The target is the large ribosomal subunit protein bL27, and the binder is a 94-residue minibinder.

Target sequence: MAHKKGQGASRNGRDSESKRLGLKVGAGQRVSTGSILVRQRGTKWHPAVNVGRGKDDTLFALVDGIVVMKKTDRTYVSVIPQA
Starting binder sequence: SEEEEEVLLYANIATLFLHFLRLKRDVENGKISEKDAVKEMEKPASKYSKKRIEKAVDYIKKNPDEILEVFGEDKKKELEEFADFLKEYAKKIQ

The two are predicted to dock like this:
């Protein structure tokens, strides 16, 4: 059984990112590796080429490049390397 | 799936078009000759089979507005030139 260290003080109750969900970039926008593209709960936007997905469904760029989006039945987000 | 295939094809087209636009600008700015620009454009295009290039040309001709949404409506002529380049390139490869 893993121990949890106790903090005597109340946890910091600051609500850091939950109120700022949504698309953070536009199509054609230049981004760098690691840039947050979408903050979401669930997969409203889907990762495609050169886009990673975090455990919290955040989408982020895997390369430097230009954001493109393709809407089918779903919306896919890709990053195209800048030439 | 067919959906995933279309998404990938779109990304391939966008990638190649970005290279094309950059090289066209380099020619206009005198940084490279037209002949050398063609050679440089063929490098990224060579990653794709003749069949893939032909599919890309067909997609561009049927769906130009989807591409122009990203690159700007003012790039319509450049997109047409790009499709023509790819069409001629496909004739040269097996």
């Amino acid at each position: 059984m893993a121990h949890k260290k106790g903090q005597g003080a109340s946890r910091n109750g600051r609500d850091s990112e939950s109120k700022r969900l949504g698309l953070k970039v536009g199509a054609g926008q230049r981004v760098s590796t690691g840039s947050i593209l979408v903050r979401q709960r669930g997969t409203k936007w889907h990762p495609a080429v050169n886009v990673g997905r975090g455990k919290d469904d955040t989408l982020f760029a895997l390369v430097d490049g230009i954001v493109v989006m393709k809407k089918t039945d779903r919306t896919y987000v890709s990053v195209i390397p800048q030439a | 799936s067919e959906e995933e295939e279309e998404v990938l094809l779109y990304a391939n087209i966008a990638t190649l078009f970005l290279h094309f636009l950059r090289l066209k600008r380099d020619v206009e700015n005198g940084k490279i000759s037209e002949k050398d620009a063609v050679k440089e454009m063929e490098k990224p295009a060579s990653k794709y089979s003749k069949k893939r290039i032909e599919k890309a040309v067909d997609y561009i001709k049927k769906n130009p507005d989807e591409i122009l949404e990203v690159f700007g409506e003012d790039k319509k002529k450049e997109l047409e030139e790009f499709a023509d380049f790819l069409k001629e390139y496909a004739k040269k490869i097996q």

Every structure and every effect on binding described here is computed by a model that predicts structures; treat them as reasonable guesses, since nothing was measured.

Take the starting binder and make two replacements, L18M in helix 1 and E66W in helix 4. Will they let the binder engage the target more strongly? No, far less strongly, by prediction. In the starting design, Leu18 lies against the target's Gln82, and Glu66 forms a salt bridge with the target's Lys70. With both replaced, the model no longer settles on a placement for the binder, so there are no new contacts to read. Tryptophan has no negative charge to offer Lys70, which may be part of the problem, but the two changes can't be separated. The starting design remains the running best.

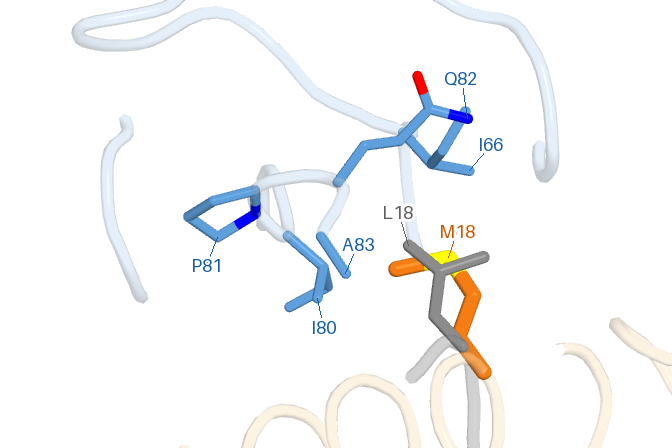
Close-up of L18M, with the old side chain gray, the new one orange and the target's residues blue, including Ile80, Pro81, Gln82 and Ala83. Only one of the repeated predictions is pictured each time, with dashes for its possible hydrogen bonds; the text counts only contacts that most of the models share.

Now try A11S, T15S and R22F in helix 1 together with V70I in helix 4. Is this variant worth synthesizing if the goal is a tighter predicted grip on the target? No, it is predicted to bind far worse. Before the change, Ala11 touches the target's Val49, Thr15 its Ile80, Arg22 its Ala83 and Val70 its Val68. Afterward the predicted placement is too uncertain to interpret. One plausible contributor is A11S, which puts a polar hydroxyl near greasy Val49, though four simultaneous changes leave the blame unassigned. The running best is unchanged.

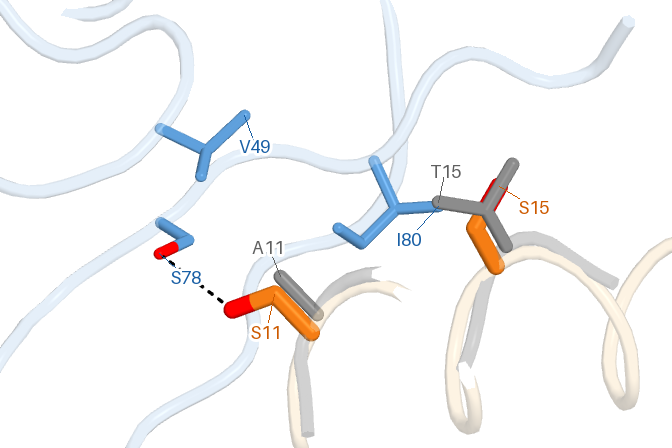
Close-up of A11S and T15S near the target's Val49, Ser78 and Ile80.

Any predicted binding benefit from E3D plus L18K, both in helix 1? None. The pair is a large predicted liability. Glu3 starts out hydrogen-bonded to the target's Thr72 and resting against Thr72 and Tyr76, with the like charge of Asp73 close by. Leu18 again covers Gln82. The variant has no dependable predicted pose. Aspartate keeps the charge of glutamate but is shorter, so it may reach Thr72 less well; how much L18K matters is unknown. The starting design stays in place.

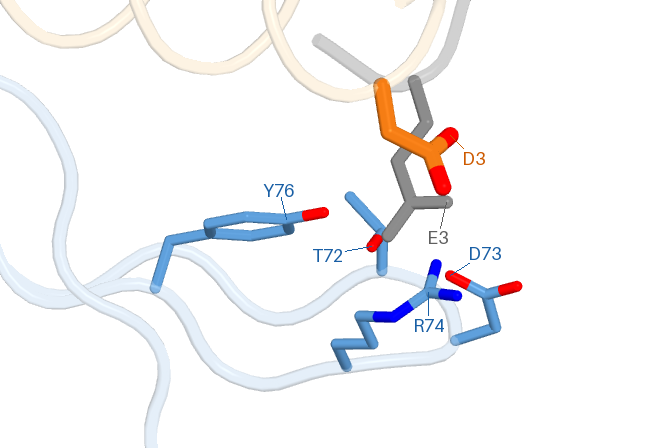
Close-up of E3D with the target's Thr72, Asp73, Arg74 and Tyr76.

Is binding lost with E3V, A11M and L18I in helix 1 and Y59M in helix 3? Yes, binding is predicted to decline, though this time the pose is readable. Val3 still touches Thr72 and Tyr76 but gives up the hydrogen bond to Thr72. Met11 reaches further than alanine did, adding Ser78 and Ile80 to Val49. Ile18 loses its hold on Gln82, and Met59 loses the hydrogen bond that Tyr59 makes to Lys70. His19 and Arg22 also come away from Ala83. The extra greasy contact at position 11 apparently doesn't repay the lost polar ones. None of these replacements is kept.

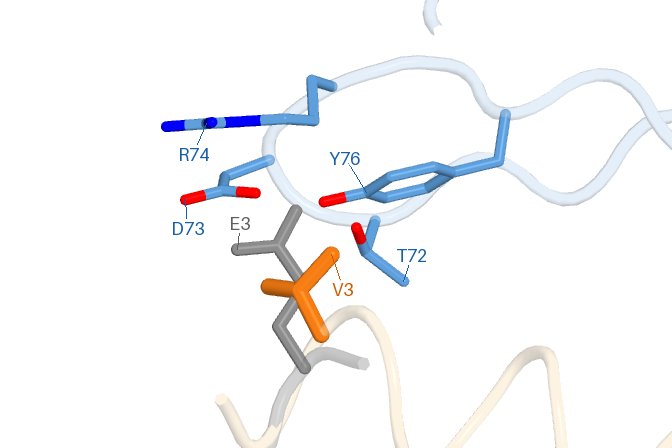
Close-up of E3V with the target's Thr72, Asp73, Arg74 and Tyr76.

Compare the L18Q variant with the running best: which is predicted to bind the target more tightly? The L18Q variant, by a plain margin. Leu18 only leans on Gln82, whereas Gln18 hydrogen-bonds to Gln82 and to the backbone of Pro81. This is a single replacement, so the gain belongs to it. A polar side chain probably suits this stretch of the target because there are polar partners within reach. Gln18 is carried forward.

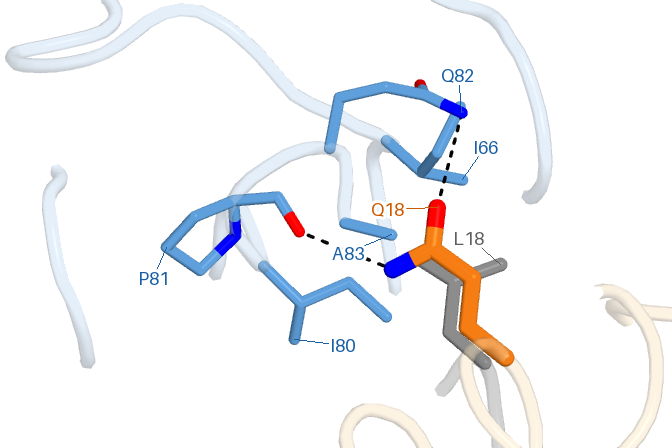
Close-up of L18Q with the target's Ile66, Ile80, Pro81, Gln82 and Ala83.

On top of Gln18, will A11V in helix 1 and I60V in helix 3 let the binder engage the target more strongly? Yes, far more strongly, as predicted. Val11 covers Val49, just as Ala11 did, and position 60 has no lasting target contact before or after. Elsewhere, Glu3 gains a hydrogen bond to the backbone of Arg74. Valine offers Val49 a larger nonpolar surface than alanine, which may help, but the contacts don't fully explain so large a gain or divide it between the two changes. Both are kept.

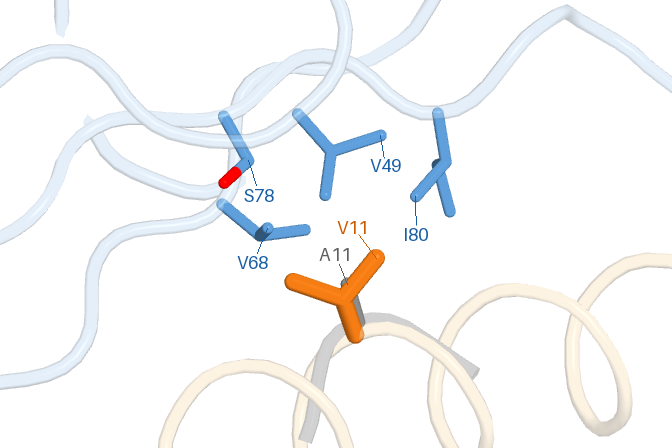
Close-up of A11V with the target's Val49, Val68, Ser78 and Ile80.

Is the variant with V7A and L8F, neighbors in helix 1, worth synthesizing in the hope of a tighter predicted hold? No, it is predicted to bind far worse. Ala7 still touches Lys70 and Tyr76, as Val7 did, and Phe8 now lies on Val49, which Leu8 only grazed. But Glu3 loses its hydrogen bonds to Thr72 and the Arg74 backbone, along with its salt bridge to Arg74. That loss of polar and charged pairing is a likely cost, even with new contacts from Glu3, Glu4 and Glu6. The running best keeps Val7 and Leu8.

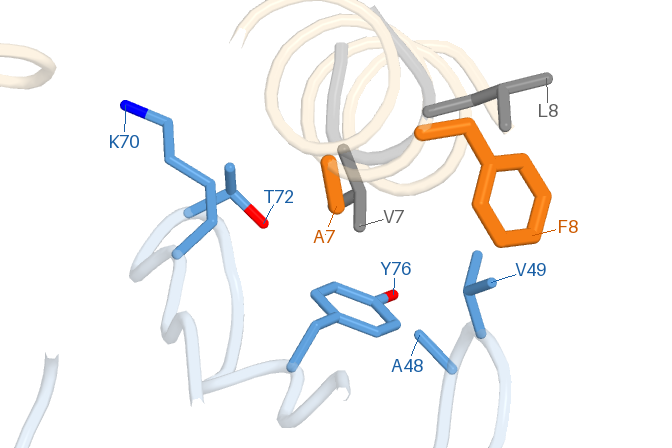
Close-up of V7A and L8F with the target's Ala48, Val49, Lys70, Thr72 and Tyr76.

Any predicted binding benefit from V11H in helix 1 with Y59M in helix 3? None; the pair is a predicted liability. His11 looks busier than Val11: it keeps Val49, adds Ile80 and hydrogen-bonds to Ser78. Met59, however, drops Tyr59's hydrogen bond to Lys70, Val7 leaves Lys70, and Gln18 loses its bond to the Ala83 backbone. Methionine cannot replace the polar hydroxyl of tyrosine, a possible reason for the decline, though histidine may share in it. Neither change is kept.

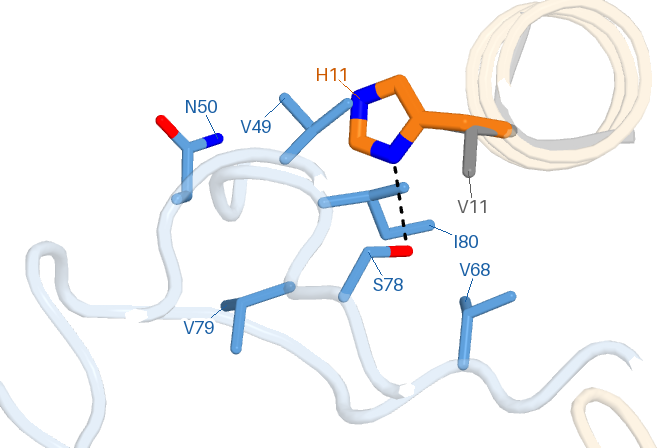
Close-up of V11H with the target's Val49, Ser78, Val79 and Ile80.

Is binding lost with T15L and R22Y in helix 1, Y59F in helix 3 and E69M in helix 4? Yes, a decline is predicted. Leu15 meets Ile80 more firmly than Thr15, Tyr22 adds a hydrogen bond to Gln82 while still touching Ala83, and Met69 stays on Ala27 as Glu69 did. Phe59 keeps to Lys70 but without the hydrogen bond. Meanwhile Gln18 loses its contacts with Gln82 and Ala83. Tyr22 may be competing for the space or partners Gln18 uses, but the four changes can't be untangled. The running best holds.

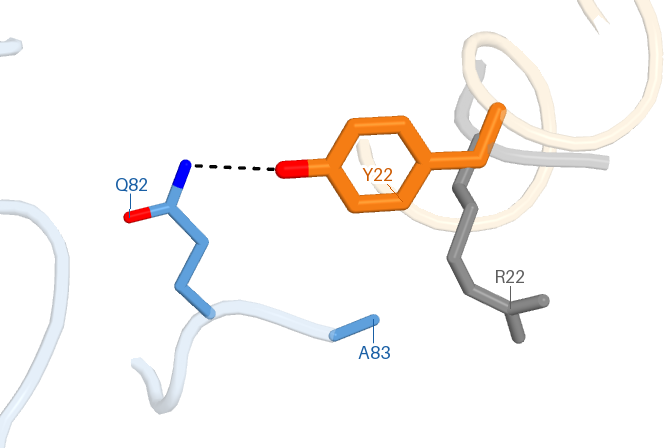
Close-up of R22Y with the target's Gln82 and Ala83.

Compare the variant carrying A14W, T15M, Y59Q and E69M with the running best: which is expected to bind more tightly? The running best is. Trp14 spreads over Val68 and Lys70, and Met15 over Ile80 and Pro81, where Ala14 and Thr15 made only light contact. In exchange, Tyr10 leaves Val68, Gln18 leaves Ile80, Gln59 makes no hydrogen bond to Lys70, and Met69 has only a faint touch on Ala27. The bulk of tryptophan may be crowding its neighbors. All four replacements are dropped.

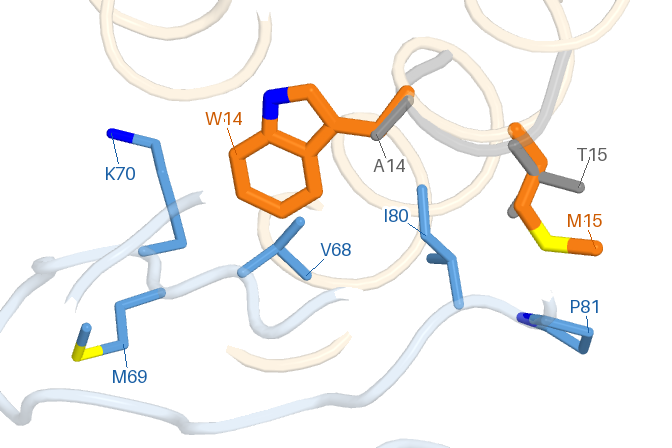
Close-up of A14W and T15M with the target's Val68, Met69, Lys70, Ile80 and Pro81.

Will Y10R and V11I, side by side in helix 1, let the binder engage the target more strongly? No, far less strongly, by prediction. Tyr10 normally covers Val68 and Lys70, and Val11 covers Val49. The variant has no trustworthy predicted pose. Arginine would bring a positive charge toward positively charged Lys70, a likely source of repulsion, while the share due to V11I stays unknown. Tyr10 and Val11 remain.

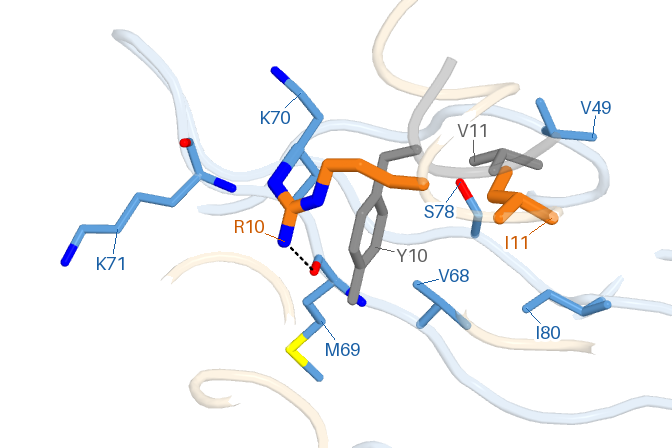
Close-up of Y10R and V11I with the target's Val49, Val68, Lys70, Ser78 and Ile80.

Is the variant with A14I and R22N, both in helix 1, worth synthesizing if a stronger predicted interaction is the goal? No, it is predicted to bind less well. Ile14 makes fuller contact with Val68 and Ile80 than Ala14, and Val11 also reaches Ile80. But Asn22, shorter than arginine, hardly meets Ala83, and Gln18 loses both Ile80 and its hydrogen bond to the Ala83 backbone. Added bulk at 14 may disturb Gln18, though R22N could equally be responsible. The running best is unchanged.

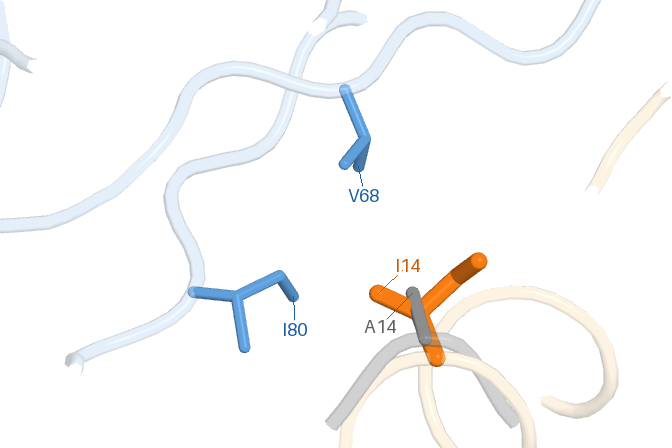
Close-up of A14I with the target's Val68 and Ile80.

Any predicted binding benefit from Q18S and H19K in helix 1 with E66Y and E69W in helix 4? None; it is a large predicted liability. In the running best, Gln18 hydrogen-bonds to the backbones of Pro81 and Ala83, His19 touches Ala83, Glu66 pairs with Lys70 and Glu69 lies on Ala27. The variant yields no reliable pose. Serine is much shorter than glutamine and may not span the same distance, but any of the four could be at fault. None is kept.

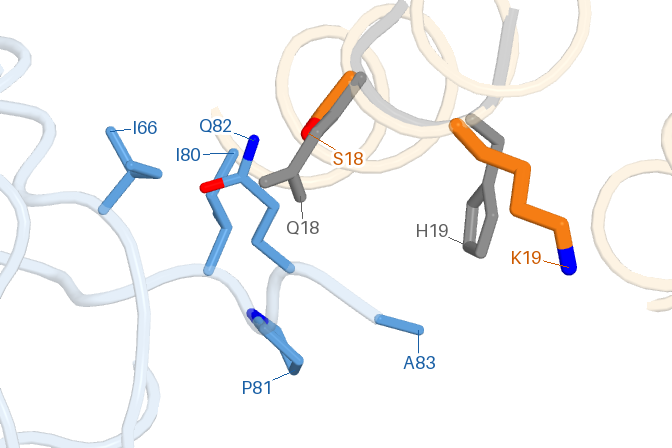
Close-up of Q18S and H19K with the target's Ile80, Pro81, Gln82 and Ala83.

Is binding lost with Y10L and D26E in helix 1, E54L in helix 3 and V70N in helix 4? No, it's predicted to be preserved, about level with the running best. Leu10 covers Val68 and Lys70 just as Tyr10 did. Asn70 stays on Val68 and adds a hydrogen bond to the backbone of Met69, while Glu3 loses its bond to the Arg74 backbone. Positions 26 and 54 make no lasting contact either way. Position 10 seems to need nonpolar surface more than an aromatic ring. With no gain, the set isn't carried forward.

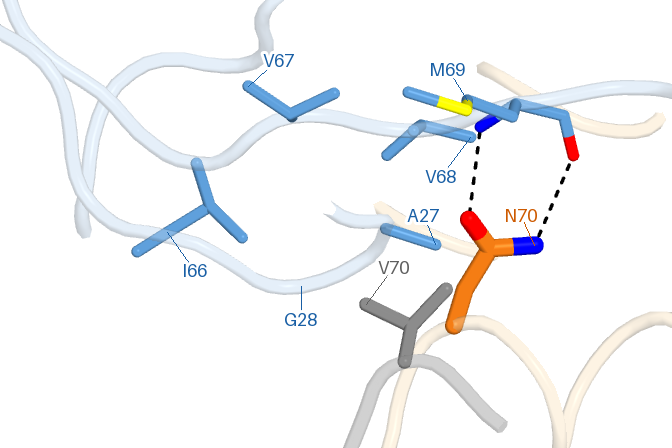
Close-up of V70N with the target's Ala27, Gly28, Val68 and Met69.

Compare the D58E variant, changed only in helix 3, with the running best: which is predicted to bind more tightly? Neither; they look equivalent. Residue 58 has no lasting target contact with either side chain, and the negative charge is the same, so little reason for a change is apparent. Asp58 stays.

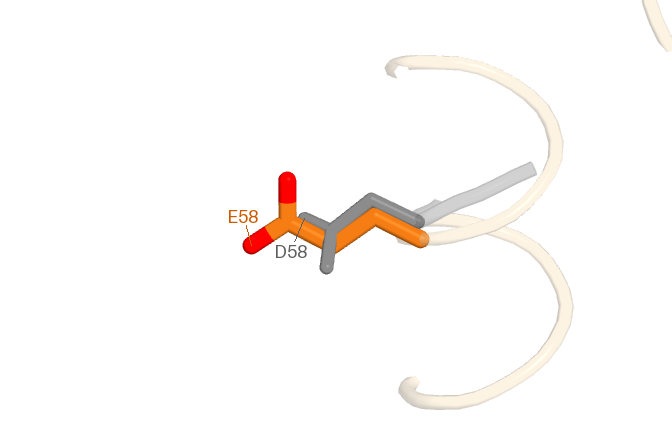
Close-up of D58E, where no target residue is close enough to be drawn.

Will E4M and Y10L in helix 1, V70I in helix 4 and K75N in a loop let the binder engage the target more strongly? Yes, more strongly, by a plain predicted margin. Met4 gains contact with Tyr76, which Glu4 lacked. Leu10 keeps Val68 and Lys70, Ile70 keeps Val68, and residue 75 touches nothing lasting. Glu3 loses hydrogen bonds to Thr72 and the Arg74 backbone, and Glu6 leaves Lys70. Nonpolar methionine beside aromatic Tyr76 may help outweigh those losses, but the credit can't be divided. All four replacements are kept.

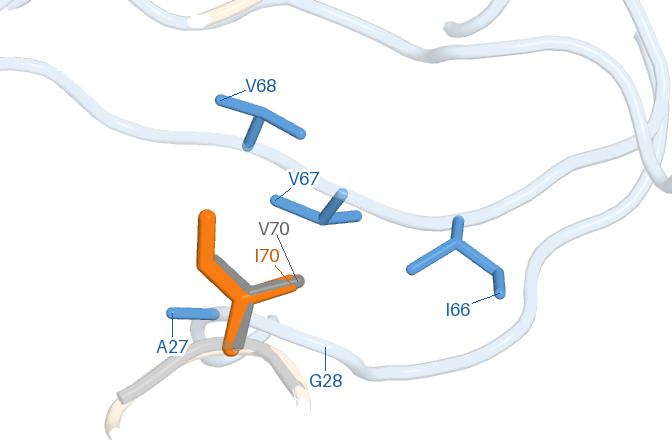
Close-up of V70I with the target's Ala27, Gly28, Ile66, Val67 and Val68.

This variant is the overall best, predicted to bind far better than the starting design. It combines L18Q, A11V, I60V, E4M, Y10L, V70I and K75N.

Final binder sequence: SEEMEEVLLLVNIATLFQHFLRLKRDVENGKISEKDAVKEMEKPASKYSKKRIEKAVDYVKKNPDEILEIFGEDNKKELEEFADFLKEYAKKIQ

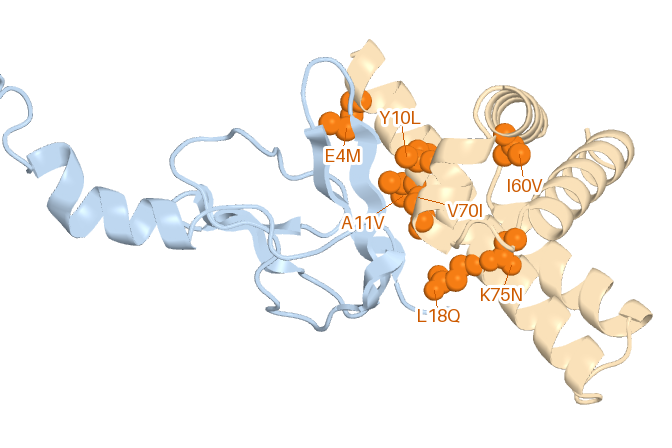
The whole final complex, with the target pale blue, the binder pale orange and the side chains that differ from the start shown as orange spheres.

What does this target want from a binder? The predictions favor a helix 1 that mixes greasy and polar contacts. Position 18 has the clearest lesson: glutamine, reaching the Pro81 to Ala83 end, beats leucine on its own. Position 11 favors valine against Val49; serine, methionine, histidine and isoleucine all appear in weaker variants, though always with other changes. Position 10 tolerates leucine or tyrosine over Val68 and Lys70, while arginine is best avoided there. Methionine at 4 is a promising partner for Tyr76.

Lys70 seems to want an acid at 66 and a tyrosine hydroxyl at 59, since every variant replacing either is predicted to be worse. Keeping glutamate at 3, near Thr72 and Arg74, also looks prudent. At 70, valine, isoleucine and asparagine can all cover Val68. Be wary of bulk at 14 and 15, and of changing Arg22: new contacts there came with losses elsewhere. These cautions rest on combined changes, so they remain provisional. More contact alone does not predict a better binder; keeping the existing polar and charged partners appears to matter as well.